An arginine sits on a loop beside a largely oily stretch of β-sheet in our target, a beta-lactamase from a Cyclobacteriaceae bacterium. Facing it is a minibinder of 63 residues, folded into three helices. All structures here are computed, and so is every verdict on whether a change helps, harms or spares binding.

The target: MPSVTFDKSHELNFNGVTIVCDYFGGGHTPDNITIWIPSRKILFGGCLVKSLDSRNLGNIEDAVISDWAETVSNLKESYQSALIVVPGHGRIGGAELLTHTIELATAAKNSDN

The starting binder: MSERERRKRIARELLEKILELVRMEDPEALEEKMREIAELATRVSFREFVEAQDEYAREARRR

This is the structural model for those sequences.
Amino acid sequence: MPSVTFDKSHELNFNGVTIVCDYFGGGHTPDNITIWIPSRKILFGGCLVKSLDSRNLGNIEDAVISDWAETVSNLKESYQSALIVVPGHGRIGGAELLTHTIELATAAKNSDN
Amino acid sequence: MSERERRKRIARELLEKILELVRMEDPEALEEKMREIAELATRVSFREFVEAQDEYAREARRR
Repeated sequence: MPSVTFDKSHELNFNGVTIVCDYFGGGHTPDNITIWIPSRKILFGGCLVKSLDSRNLGNIEDAVISDWAETVSNLKESYQSALIVVPGHGRIGGAELLTHTIELATAAKNSDN
Repeated sequence: MSERERRKRIARELLEKILELVRMEDPEALEEKMREIAELATRVSFREFVEAQDEYAREARRR
């Protein structure tokens, strides 16, 4: 398989400010987005990304468990330069939140077998 | 206000807060703004945010 690319991306350039909105696939919801601010190296993951304090995926009522780990893996690959990663809830951190979320999502997928 | 109109307003607010964020230098204010943005981002879809970005750009061009 070739490297997975994200499905949709939209970039706004306004007065020297760049804002990138991406859809990498389902996770917390079928349509969750992420927002990348390259000038500040801040990645907003929303509820797709869990803080280190989270021990599970939380509310999975609308979740796409089968895709979530892959979605965040692609997010992580795309934004390796992120310095700050903001989860939907809980403590802000860095790239370790993405790895943590992948681990939680992988465990949830394996349990759902 | 309809649910669609409410989400559209939220998407616009999200965009405006991001534009504020990029100019902020105070670390404490920056962290608070990041948390506000994170909360709003959970309530907005790709289409809604893209539409807000396009609308904002069109308004800016009219100046």

That arginine is the target's Arg40, which hydrogen-bonds to the binder's backbone around the end of helix 1. Helix 1 lies across target Val17, Ile19, Ile35 and Ile37, helix 2 covers target Phe44 and nearby loops, and helix 3 runs past target His10, Leu12 and Cys21. Each variant is built on the current lead, initially this starting design, and compared with it.

First comes p.Ile18Met/p.Met34Ile. Binder Ile18 rests on target Ile19, Ile35 and Ile37, and binder Met34 on target Ile42, Phe44, Ile84, Val86 and Ile92. The variant is predicted to bind the target worse and is set aside. Met18 keeps the same partners, but Ile34 misses target Ile84, and binder Arg35 loses its hydrogen bond to the backbone of target Gly90. Shorter reach at 34 may matter, though neither substitution can be blamed alone.

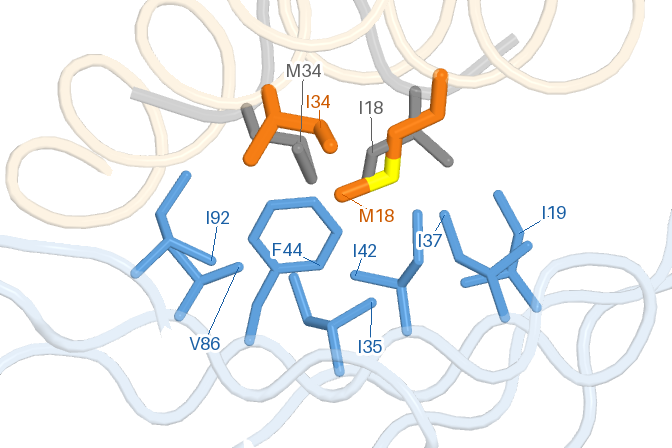
The p.Ile18Met/p.Met34Ile sites near target Ile19, Ile35, Phe44 and Val86, with old side chains gray, new ones orange and target residues blue. Dashes in these pictures mark polar contacts in a single prediction; the text counts only contacts that most of the models share.

In helix 2, p.Ala41Ser replaces an alanine that only grazes target Ile33 and Ile35. It makes predicted binding essentially no different, so the lead stands. Serine brushes target Ile35 and Gly46, and its hydroxyl finds no evident partner.

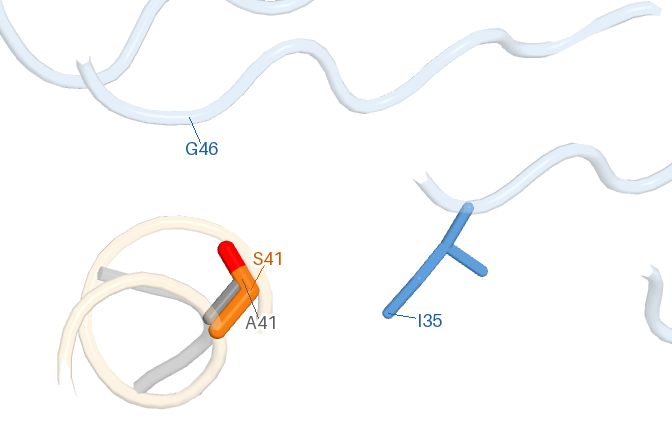
Binder p.Ala41Ser beside target Ile35 and Gly46.

The pair p.Gln53Asn/p.Ala60Pro alters helix 3, where Gln53 leans on target Leu12 and Ala60 has no lasting contact. This variant is expected to leave the binder about as able to bind, and is not kept. The shorter asparagine hardly reaches Leu12, and Pro60 stays clear of the target. Proline usually disrupts a helix, but may cost little so near the chain's end.

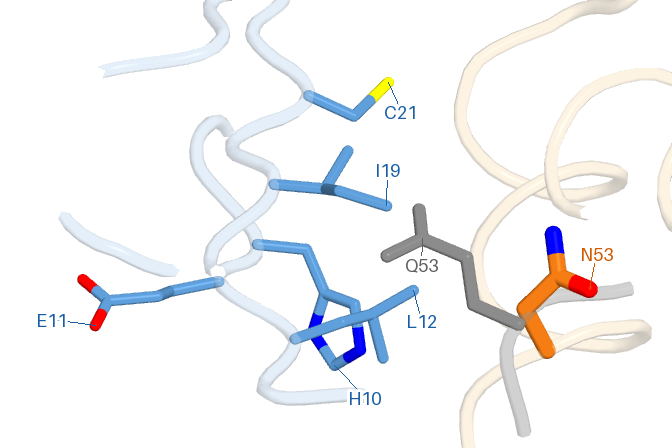
Binder p.Gln53Asn among target His10, Leu12, Ile19 and Cys21.

With p.Gln53Met, the same glutamine on target Leu12 gives way to a nonpolar side chain of similar length. The variant is predicted to bind better and becomes the current lead. Met53 spreads over target His10, Glu11, Leu12, Ile19 and Cys21, and binder Leu15 now meets Leu12 too. A flexible, greasy chain probably suits this mostly hydrophobic patch better than an amide that gives up water to lie there.

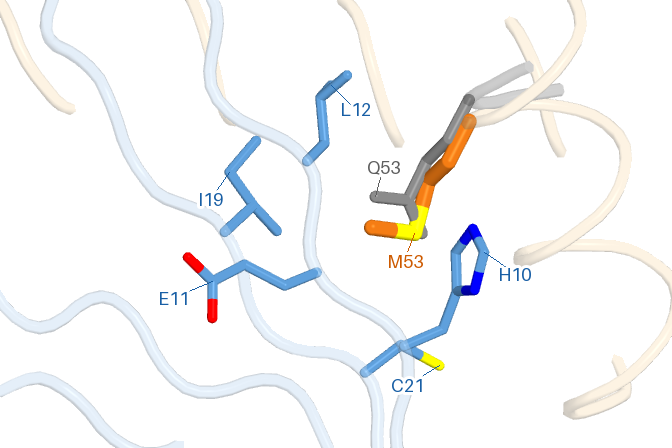
Binder p.Gln53Met with target His10, Glu11, Leu12, Ile19 and Cys21.

Next, p.Lys33Met removes a positive charge from a helix 2 position with no regular target contact. It makes modelled binding stronger and joins Met53 in the lead. Methionine has no steady partner on the target either, and a hydrogen bond from binder Asp54 to target His10 disappears. The contacts do not explain the gain.

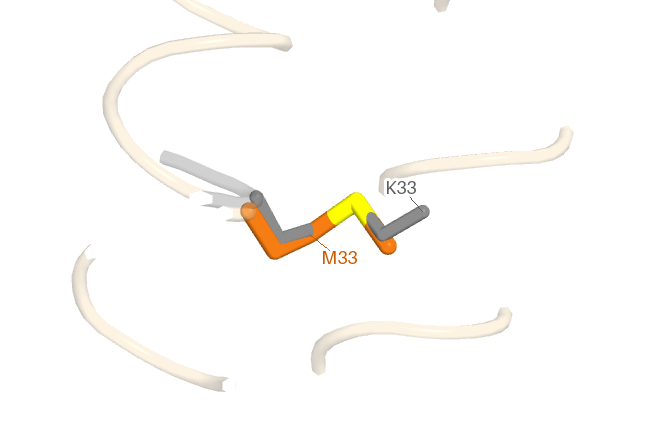
Binder p.Lys33Met, with no target residue near enough to draw.

Back in helix 3, p.Met53Tyr puts an aromatic ring where methionine lies against target Glu11, Leu12, Ile19 and Cys21. The variant is expected to leave the binder far less able to bind, so Met53 stays. Tyrosine touches target Leu12 and Phe14 and hydrogen-bonds to the backbone of target Asn13, but abandons Ile19 and Cys21. The rigid ring seemingly cannot settle where methionine does, and a new hydrogen bond is no compensation.

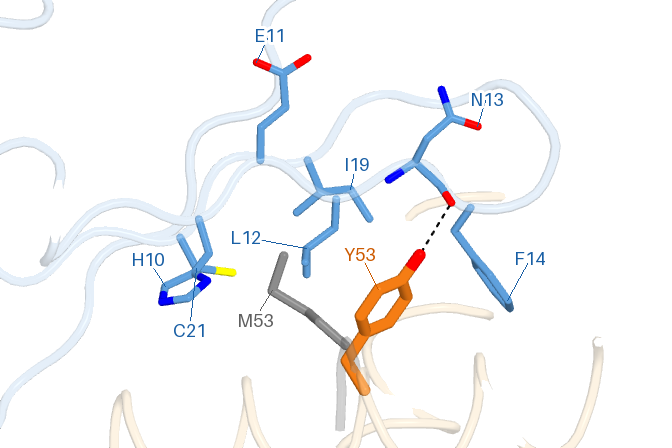
Binder p.Met53Tyr near target Leu12, Asn13, Phe14, Ile19 and Cys21.

In p.Ile37His, the binder exchanges a helix 2 isoleucine that presses on target Phe44. This variant is predicted to bind worse and is dropped. Histidine makes no stable target contact, although binder Leu21 now touches Phe44. A polar ring is probably a poor cover for this hydrophobic spot.

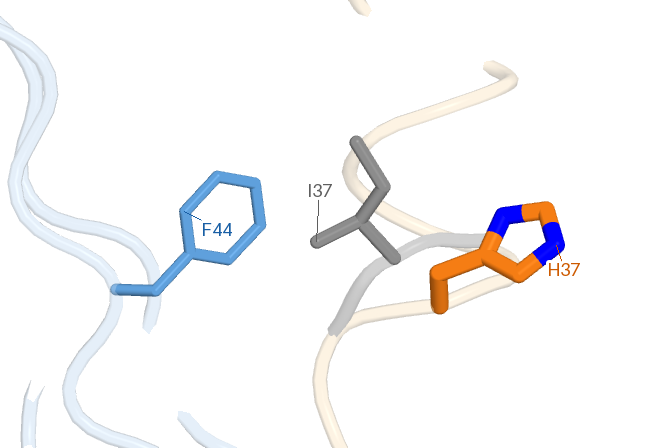
Binder p.Ile37His opposite target Phe44.

Nearby, p.Arg35Ile replaces an arginine that, in the current lead, just skims target Ile92. The substitution leaves computed binding about the same and is not adopted. Isoleucine skims Ile92 just as lightly. The arginine's hydrogen bond to target Gly90 comes and goes between models, which suggests that little depends on it.

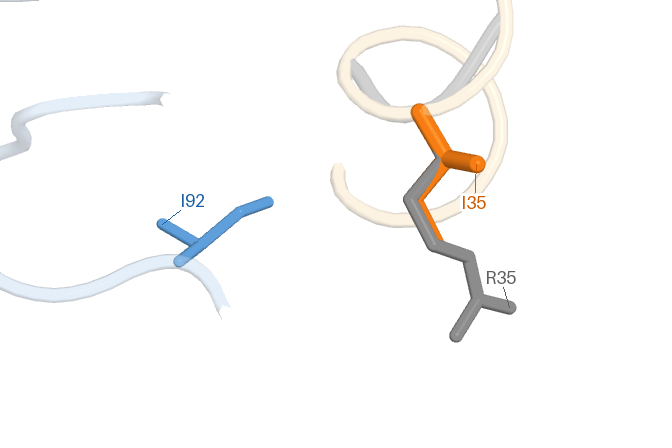
Binder p.Arg35Ile beside target Ile92.

The substitution p.Phe49Ala strips from helix 3 a ring that covers target Cys21, Ile33 and Ile35. The binder is expected to be less able to bind, and the lead keeps its phenylalanine. Alanine scarcely reaches Cys21 and Ile33, and binder Ile18 also loses touch with target Ile35. A methyl group likely leaves too much of this surface unfilled.

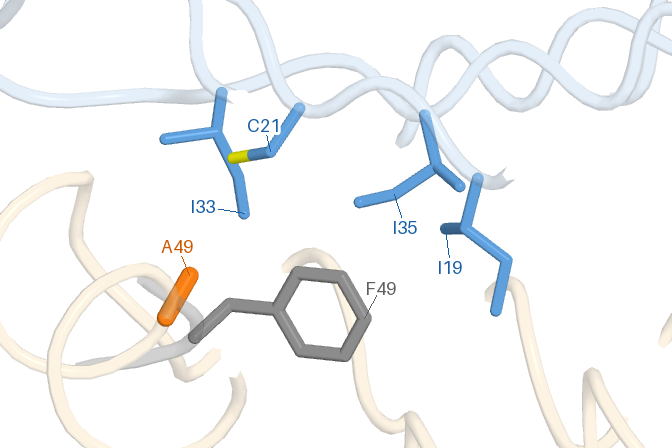
Binder p.Phe49Ala over target Ile19, Cys21, Ile33 and Ile35.

In helix 1, p.Leu21Ala shortens a residue whose backbone hydrogen-bonds to target Arg40. The variant is predicted to bind worse and goes no further. That bond survives, as it needs no particular side chain, but binder Leu30 slips off Arg40. Leucine touches target Phe44 in several other models, so its bulk may help support this corner of the interface.

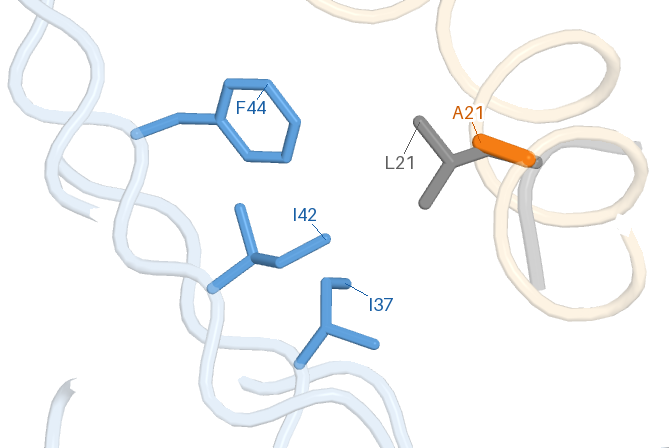
Binder p.Leu21Ala near target Ile37, Ile42 and Phe44.

Along the same helix, p.Leu19Asp swaps a leucine lying on target Val17 and Ile19 for an acid. It makes predicted binding much weaker and is discarded. Aspartate leaves both partners and touches target Phe14 instead. Holding a charge against nonpolar side chains, with nothing to balance it, is the likely cost.

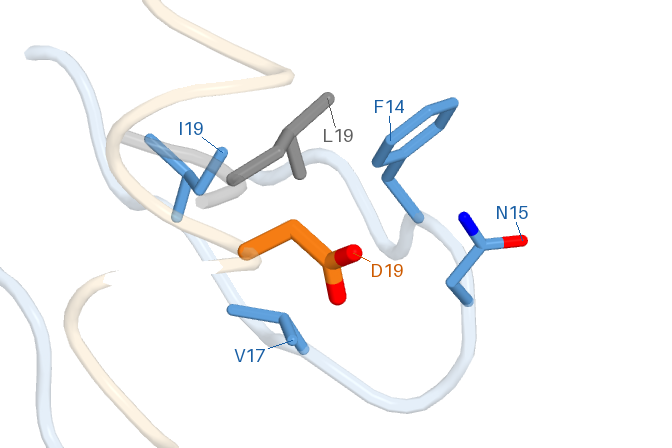
Binder p.Leu19Asp with target Phe14, Asn15, Val17 and Ile19.

Two valines change in p.Val22Leu/p.Val50Ala. Binder Val22 touches target Val17 and bonds to target Arg40 through its backbone, while binder Val50 meets target His10 and Cys21. The variant is expected to bind about as well, and the lead is unchanged. Leu22 keeps its inherited contacts and extends onto target Ile19, Ile37 and Arg40, whereas Ala50 retains only His10. Binder Met24 loses its backbone bond to Arg40. The changes may offset each other, or may each matter little.

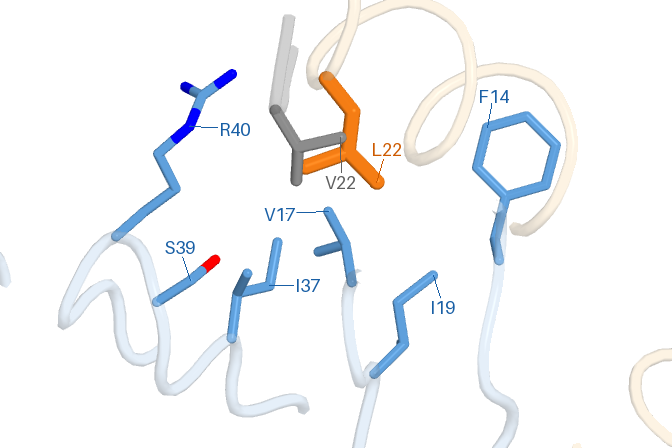
The p.Val22Leu site of this pair, with target Val17, Ile19, Ile37 and Arg40.

With p.Leu30Gln, a helix 2 leucine resting against target Arg40 turns polar. The variant is predicted to bind worse, so leucine remains. Glutamine makes only glancing contact, and the backbone bond from binder Leu21 to Arg40 is lost. Arginine has a hydrocarbon stem beneath its charged tip, and leucine may steady it in position for that bond.

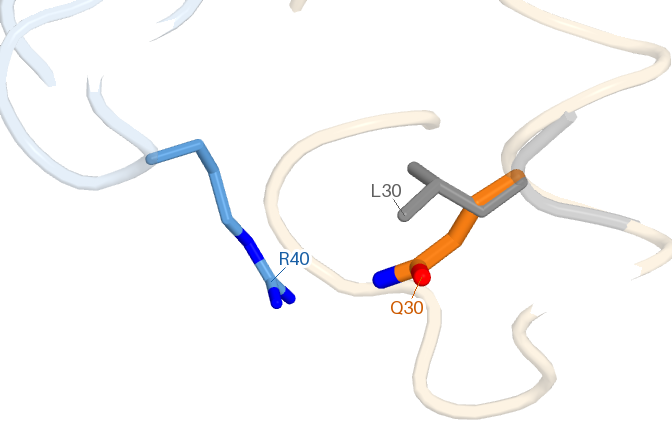
Binder p.Leu30Gln next to target Arg40.

The substitution p.Ile37Val trims one carbon from the binder isoleucine on target Phe44. It makes modelled binding no different to speak of, and is not carried forward. Valine still sits on Phe44, joined by binder Leu21. Taken with the histidine result, this suggests that aliphatic character matters more here than exact size.

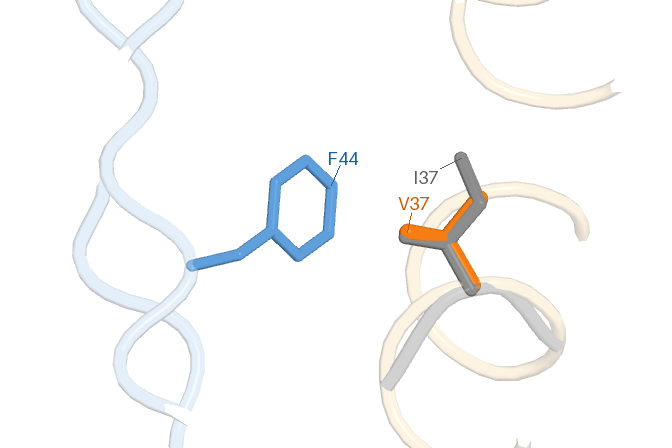
Binder p.Ile37Val against target Phe44.

In p.Val22Leu/p.Thr42Asp, the valine contacting target Val17 and Arg40 changes along with a helix 2 threonine that touches target Cys47 and Gly88. The variant is expected to leave the binder better able to bind, and both substitutions enter the lead. Leu22 simply keeps valine's contacts this time. Asp42 lies against target Gly46 and Cys47 and hydrogen-bonds to the Cys47 backbone, while binder Arg35 regains its bond to target Gly90. A carboxylate suits a loop offering a backbone NH, which could explain the gain, but Asp42 is never tested alone.

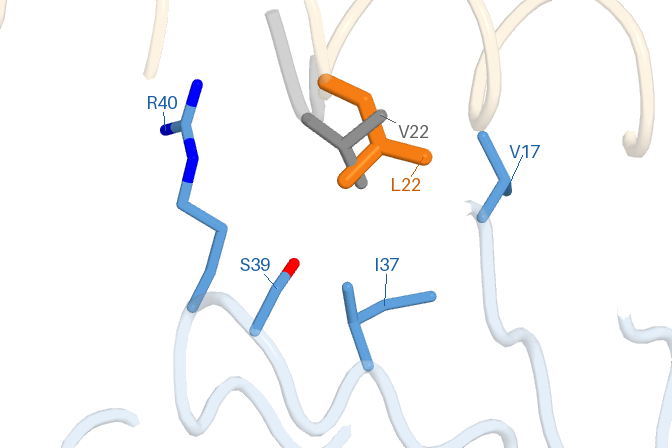
The p.Val22Leu site of this pair, with target Val17, Ile37, Ser39 and Arg40.

Next door to the new aspartate, p.Ala41Met enlarges the alanine that grazes target Ile33 and Ile35. The variant is predicted to bind about as well and is not retained. Methionine reaches target Thr34, Ile35, Phe44, Gly45 and Gly46, yet this broader footprint brings no clear reward. As with serine, the position seems tolerant.

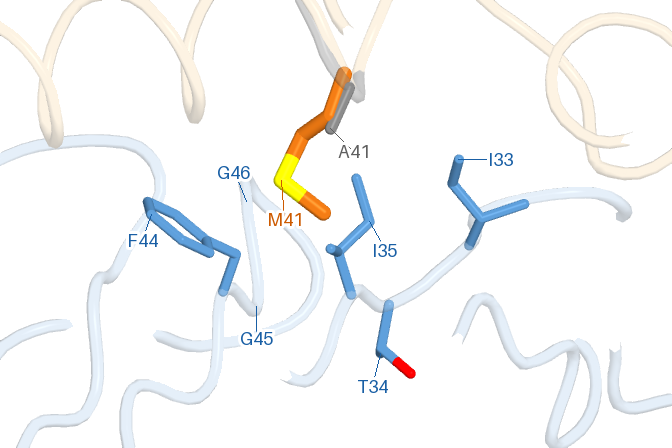
Binder p.Ala41Met among target Ile33, Thr34, Ile35, Phe44, Gly45 and Gly46.

In helix 1, p.Ile18Tyr replaces the isoleucine nestled among target Ile19, Ile35 and Ile37. It makes computed binding far weaker, and isoleucine stays. Tyrosine keeps Ile35 and reaches target Phe44 but loses the other isoleucines, and binder Leu14 comes away from Ile35. The ring is probably too bulky for the space. Methionine here also belonged to a variant with weaker predicted binding, though it had a second substitution.

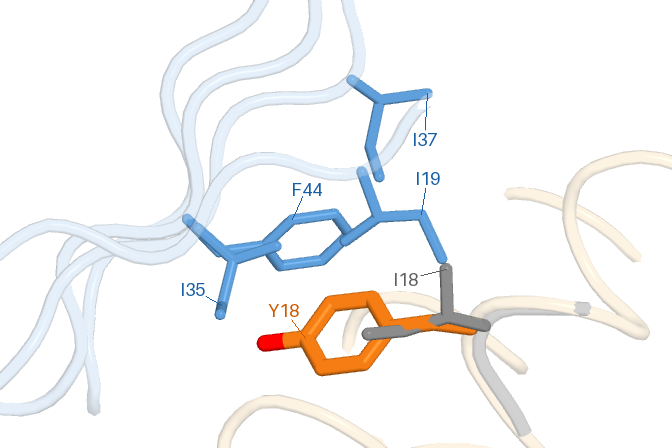
Binder p.Ile18Tyr with target Ile19, Ile35, Ile37 and Phe44.

On its own, p.Val50Ala shrinks the helix 3 valine that now touches just target His10. The binder is expected to be about as able to bind, and the lead keeps valine. Alanine still meets His10, so the extra methyl groups apparently add little.

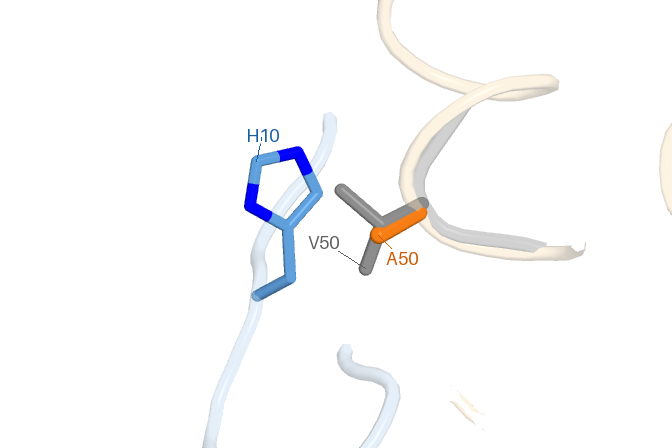
Binder p.Val50Ala beside target His10.

The best design overall is therefore p.Val22Leu/p.Lys33Met/p.Thr42Asp/p.Gln53Met. It is predicted to bind far better than the starting binder, and its interface is modelled with confidence.

Its sequence: MSERERRKRIARELLEKILELLRMEDPEALEEMMREIAELADRVSFREFVEAMDEYAREARRR

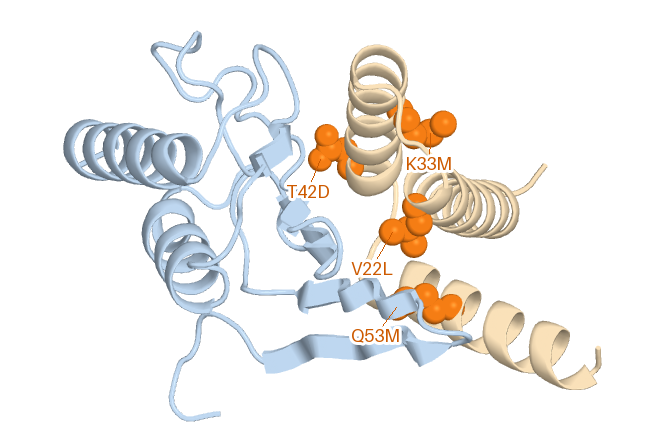
The whole final complex, with the target pale blue, the binder pale orange and side chains that differ from the start as orange spheres.

Above all, the predictions favor well-fitted hydrophobic side chains over the target's sheet. On the binder, that means isoleucine at 18 among the target's isoleucines, leucine at 19 near target Val17, isoleucine or valine at 37 on target Phe44, phenylalanine at 49 over target Cys21 and Ile35, and flexible methionine at 53 by target His10 and Leu12. Binder Met34 and Phe46 also make broad contacts, although neither is varied alone.

Around the loops, the models favor backbone hydrogen bonds to target Arg40, with binder Leu21 and Leu30 as likely supports. Binder Asp42, bonded to the backbone of target Cys47, is favored in combination with Leu22, and Met33 helps for reasons the interface does not reveal. Binder positions 35, 41 and 50 tolerate the changes tried. The predictions argue against tyrosine at 18 or 53, charged or polar replacements at 19, 30 or 37, and cutting 21 or 49 back to alanine.